# Reviewing a minibinder against an archaeal rubredoxin-like protein

Target, an archaeal rubredoxin-like domain-containing protein, or possibly one domain of it: MPLKIPESMDTCLYFTNRSVGEGQVMAWVYRKPCPQCKKATMGKPVVKGKVKSRATEYVCPVCGYTEQKTEHEESLNLEAQYTCPECGKQGESSAPYKRKKYKGVLSFVVECVHCQALIPVTKKLKKIKYTKKN

Starting design, a 92-residue minibinder: GEYERHMRRLLEEFRRDAEEVGRELGLERAAELAAEIMDEEMRMAEMGEVVEDEPDEMLDRVLEKVGAEGPEAEEFKRRVKNAMFKMHLKMQ

The binder's helix 4 initially lies against the target's Pro6 to Asp10 loop and strand residues Phe15, Asn17 and Met26. An acidic binder loop reaches the target's Arg18 and Lys124, while binder Glu69 and Glu74 meet target Lys50. All structures and binding outcomes here are computed predictions and may be mistaken.

## E52D and L89M

With replacements in the acidic loop and helix 4, the design ranks higher than the start and becomes the working design. Binder Met89 keeps leucine's contacts with target Phe15 and Met26 and adds Ile5, plausibly through its longer, flexible chain. The shorter Asp52 gives up a salt bridge to target Lys124. The pose shifts, and neither replacement can be credited alone.

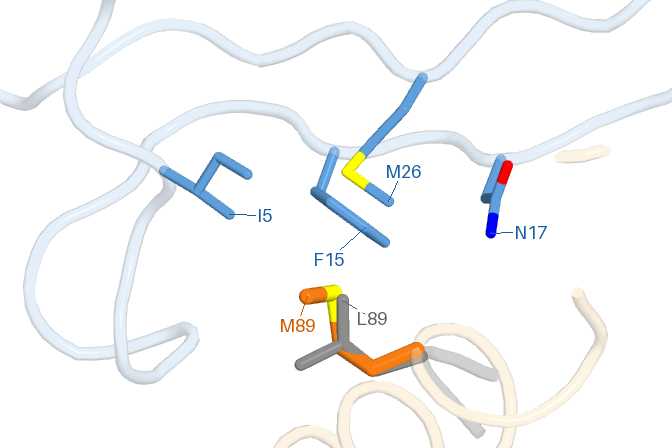
L89M beside target Ile5, Phe15, Asn17 and Met26, with the old side chain gray, the new one orange and target residues blue. Here and below, any dashes link polar atoms that lie close in one sampled model; the discussion ignores those that don't recur across predictions.

## A45G

This loop replacement ranks higher and is carried forward. Neither residue holds a steady target contact, but the pose shifts: binder Asp53 trades target Arg18 for Arg31, and Met89 gains a backbone hydrogen bond to target Asn17. Glycine may let the loop settle differently.

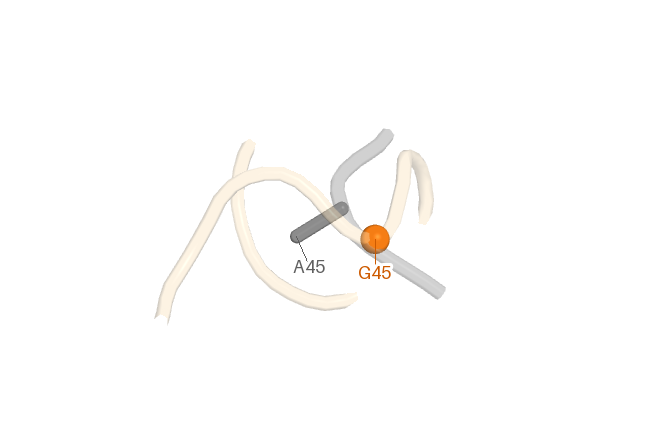
A45G, with the old binder overlaid on the new pose and no target residue close enough to draw.

## E54D

Shortening this helix 3 side chain ranks the design far lower. Binder Glu54 only grazes target Ser53 and Lys126, and Asp54 has no steady contact in a different pose. Such faint contacts hardly explain the drop, though aspartate's weaker helix preference could contribute.

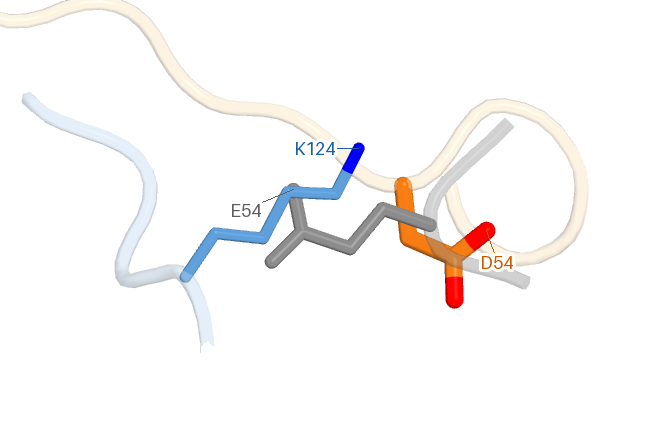
E54D near target Lys124, with the old binder overlaid on the new pose.

## M89R

The design ranks lower with arginine in this helix 4 position. Binder Arg89 retains the Phe15 contact and the backbone bond to Asn17 but loses target Met26. A charged tip probably suits this nonpolar patch less well than methionine does.

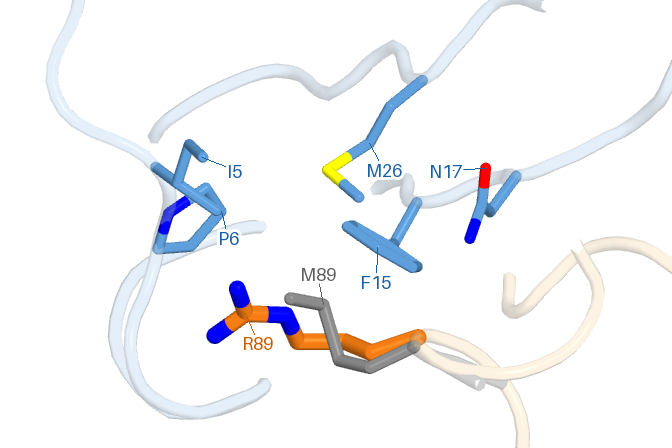
M89R among target Ile5, Pro6, Phe15, Asn17 and Met26.

## R61M

This helix 3 replacement also ranks lower. Neither side chain touches the target steadily, so the effect is presumably indirect. The shifted pose loses the salt bridge from binder Asp53 to target Arg31 and brings binder Lys81 near that same positive charge.

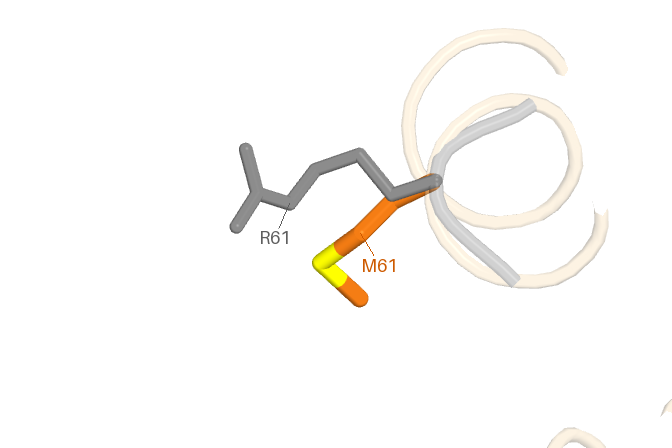
R61M, with the old binder overlaid and no target residue within drawing range.

## D53W

Tryptophan in the acidic loop ranks far lower. Binder Asp53 pairs with target Arg31 and rests against target Val51, whereas Trp53 lies on Phe15. The pose shifts and Met89 loses its backbone bond to target Asn17. The aromatic contact appears to be a poor exchange for the charge pair.

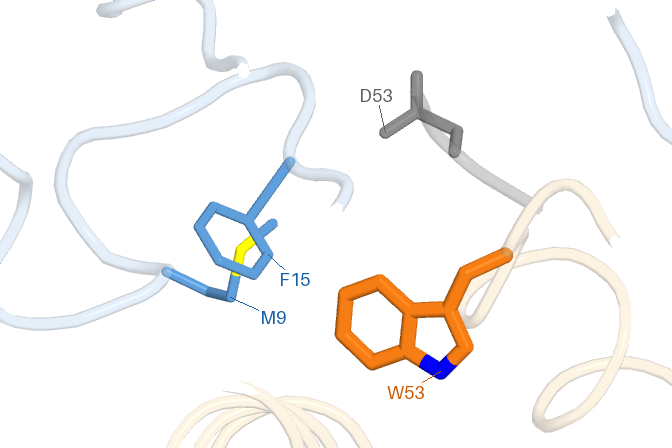
D53W beside target Met9 and Phe15, with the old binder overlaid.

## E64Y

The design ranks far lower with this helix 3 replacement. Binder Glu64 forms a salt bridge with target Lys50, while neutral Tyr64 finds no steady partner. Losing that attraction may cause the accompanying shift, which also separates binder Asp53 from target Arg31.

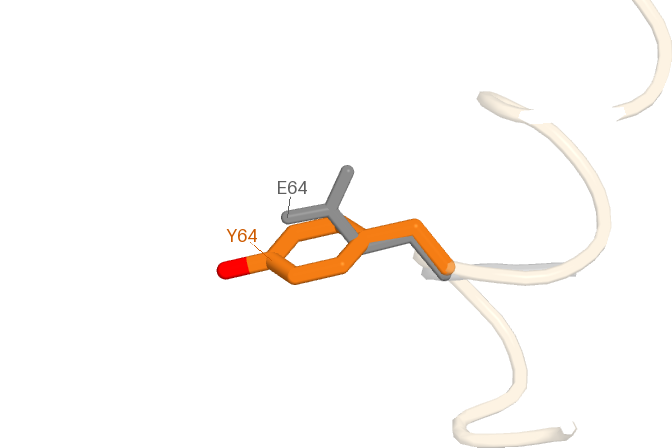
E64Y, with the old binder overlaid and no target residue near enough to show.

## D60E

A longer acid at this helix 3 position ranks higher, giving a new working design. Binder Asp60 brushes target Gly49 to Val51, and Glu60 only brushes Ser53. The benefit more likely comes from the shifted pose: binder Glu46 pairs with target Lys124, the Gly48 backbone bonds to Arg18, and Glu49 meets Lys123. Asp53 loses target Arg31 here too, so that particular pair is dispensable.

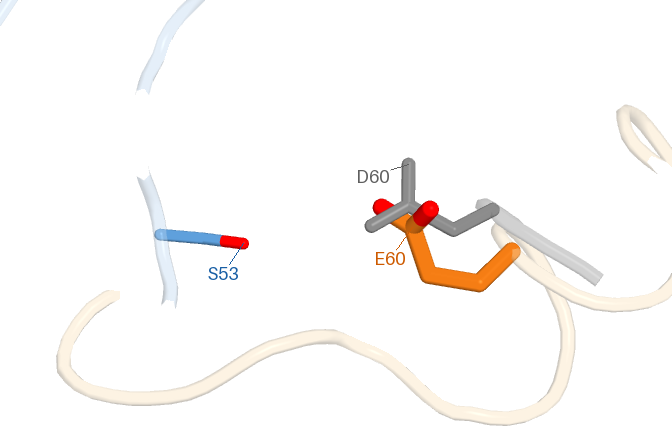
D60E beside target Ser53, with the old binder overlaid.

## N82Y

This helix 4 replacement ranks far lower. Binder Asn82 hydrogen-bonds to target Asp10 and the backbone of Met9. With tyrosine, no pose is predicted reliably, so its contacts are unknown. A large ring probably cannot fit where the small amide does.

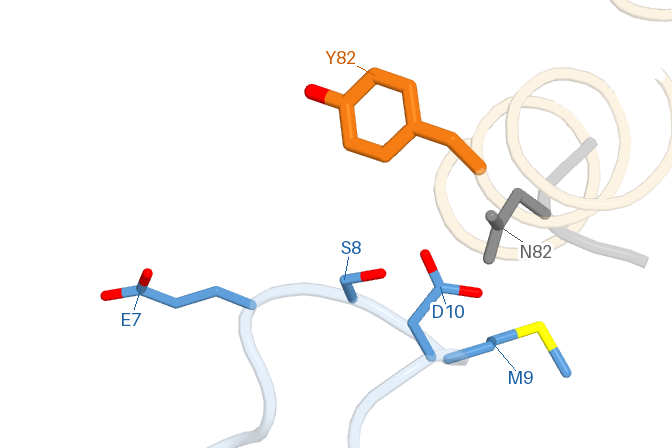
N82Y beside target Glu7, Ser8, Met9 and Asp10.

## E74S

Serine at this helix 4 position ranks far lower. Binder Glu74 lies against target Lys50 and Val51. Ser74 bonds to that valine's backbone, but in a different pose. Glutamate's length and charge may help hold this lysine-bearing loop.

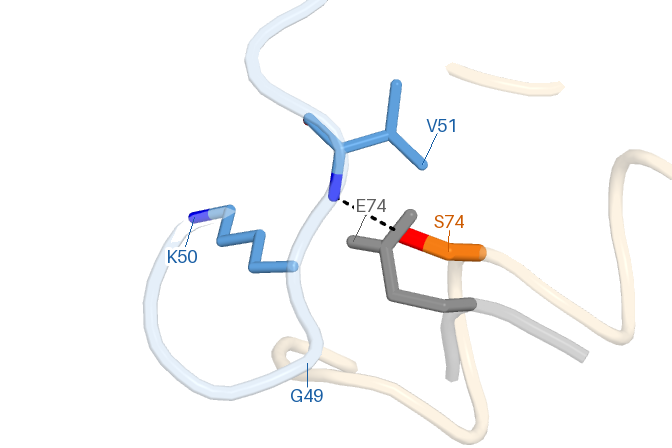
E74S beside target Gly49, Lys50 and Val51.

## E49D and N82M

Together, these loop and helix 4 replacements rank lower. Binder Glu49 pairs with target Arg18 and Arg99 and contacts Tyr14 and Lys123. The shorter Asp49 keeps Arg18 and Tyr14 and adds Thr16, but loses Arg99 and Lys123. Met82 makes neither of asparagine's hydrogen bonds. Either loss could matter, and the shifted pose's new contacts with target Ile128 do not compensate.

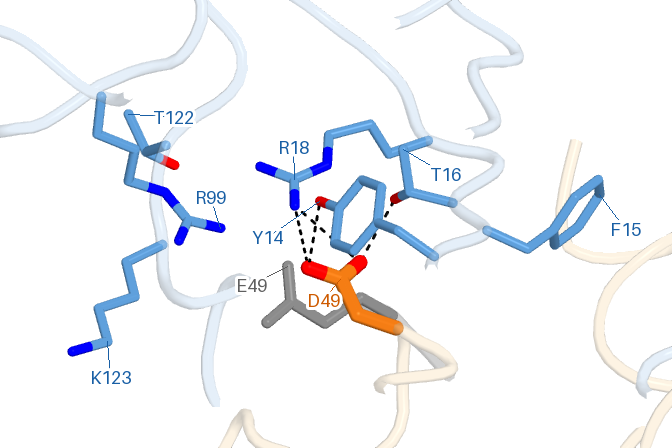
E49D among target Tyr14, Phe15, Thr16, Arg18, Arg99, Thr122 and Lys123.

## D52Y

The design ranks far lower with tyrosine at this loop position. Binder Asp52 now has a salt bridge to target Arg31 and a backbone bond to Leu13. Tyr52 keeps the backbone bond and adds contact with Met9, but cannot supply the charge. Neighboring Asp53 also loses its bonds to target Lys44 and Tyr97, suggesting a wider disturbance.

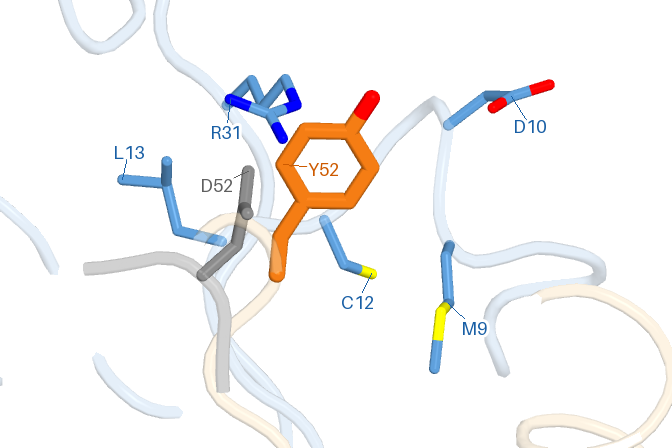
D52Y among target Met9, Asp10, Cys12, Leu13 and Arg31.

## E54A

Alanine in helix 3 ranks about the same and is not carried forward. Binder Glu54 by now pairs with target Lys123, and Ala54 has no steady contact. As the pose shifts, gains between helix 1 and target Ile128 may offset the losses. Alanine favors helices, which fits the explanation offered for E54D, although the two arise in different working designs.

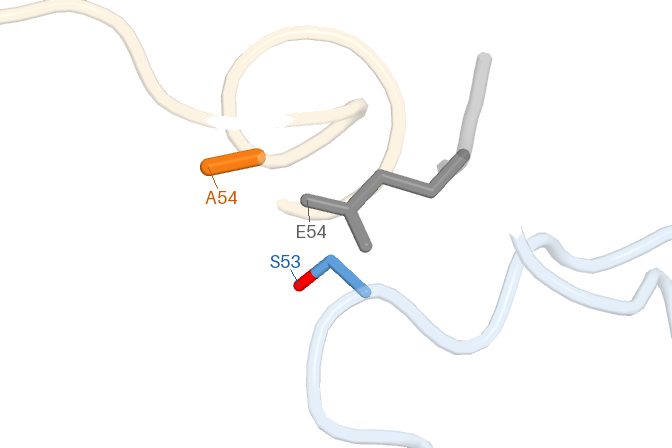
E54A near target Ser53, with the old binder overlaid.

## M89F

An aromatic replacement here in helix 4 ranks far lower. Binder Phe89 keeps methionine's contacts with target Ile5, Phe15 and Met26 and adds Pro6 and Trp28. However, the backbone bond to Asn17 disappears and the pose is different. The rigid ring may fit only by displacing the helix.

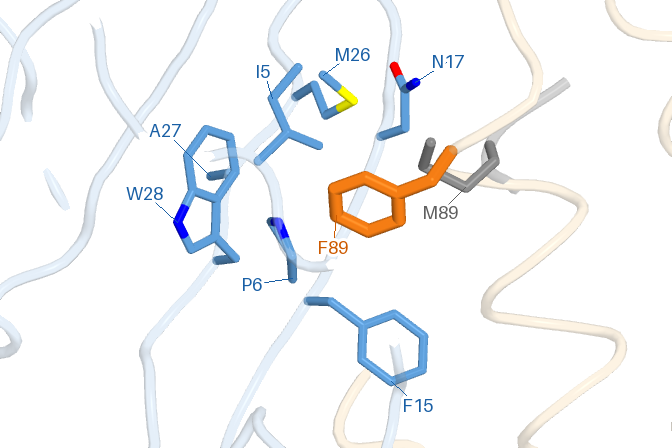
M89F among target Ile5, Pro6, Phe15, Asn17, Met26, Ala27 and Trp28.

## R5E and V51N

This pair, in helix 1 and the acidic loop, ranks higher and enters the working design. Binder position 5 has no steady contact before or after, and Asn51 rests on target Tyr14 as valine does. Elsewhere, some loop hydrogen bonds are lost, while binder Glu4 meets target Lys129, and Leu11 and Asp39 meet Tyr130. Added negative charge may suit this lysine-rich tail, but the two contributions cannot be separated.

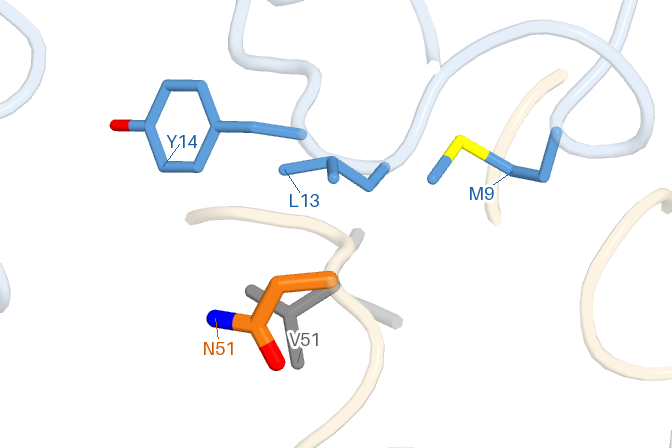
V51N beside target Met9, Leu13 and Tyr14.

## D52G and F85I

These loop and helix 4 replacements rank far lower. Binder Gly52 forms a backbone bond with target Leu13 but loses the Arg31 salt bridge, which Asp53 takes over. Ile85 keeps phenylalanine's contacts with target Ser8, Met9 and Phe15 but misses Pro6 and Glu7. The shifted pose also loses the Lys129 and Tyr130 contacts. Either replacement could be responsible.

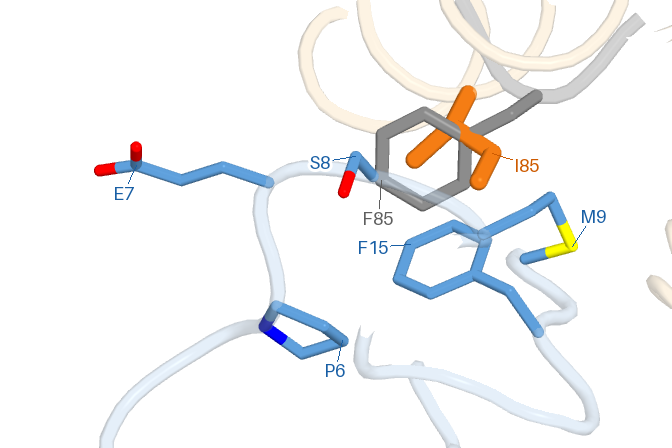
F85I beside target Pro6, Glu7, Ser8, Met9 and Phe15.

## The resulting design

The best design carries R5E, A45G, V51N, E52D, D60E and L89M. It ranks far higher than the start, with a confidently predicted interface.

Its sequence: GEYEEHMRRLLEEFRRDAEEVGRELGLERAAELAAEIMDEEMRMGEMGEVNDDEPDEMLERVLEKVGAEGPEAEEFKRRVKNAMFKMHMKMQ

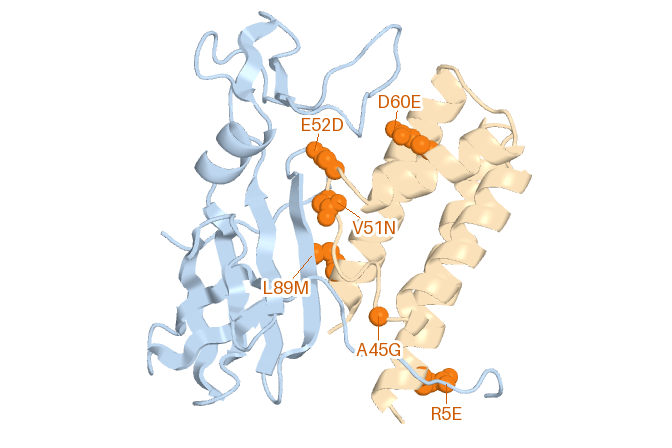
The final complex, with the target pale blue, the binder pale orange and side chains that differ from the start as orange spheres.

## What this target wants

The predictions favor a closely fitted helix 4. Binder Phe85 covers target Pro6 to Met9 and Phe15, though its importance is not tested alone. Position 89 does best with flexible, nonpolar methionine against target Ile5, Phe15 and Met26, and position 82 with a small amide bonding to target Met9 and Asp10. Glu74 is preferred to serine beside target Lys50.

They also favor an acidic loop facing the target's basic residues: binder Glu46 with Lys124, Glu49 with Arg18 and Arg99, Asp52 with Arg31, and Asp53 with Lys44 and Lys69. Binder Val50 and Gly45 add backbone bonds to target Phe15 and Leu125, while helices 1 and 2 hold target Ile128 to Tyr130. Glycine is favored at binder position 45, glutamate at 60, and arginine over methionine at 61, apparently through indirect effects.

The replacements to avoid, on these predictions, are aromatics at binder positions 52, 53, 64, 82 and 89, arginine at 89, and aspartate at 54. Extra local contacts do not ensure a higher rank, and because small changes often move the binder, each replacement needs judging across the whole interface.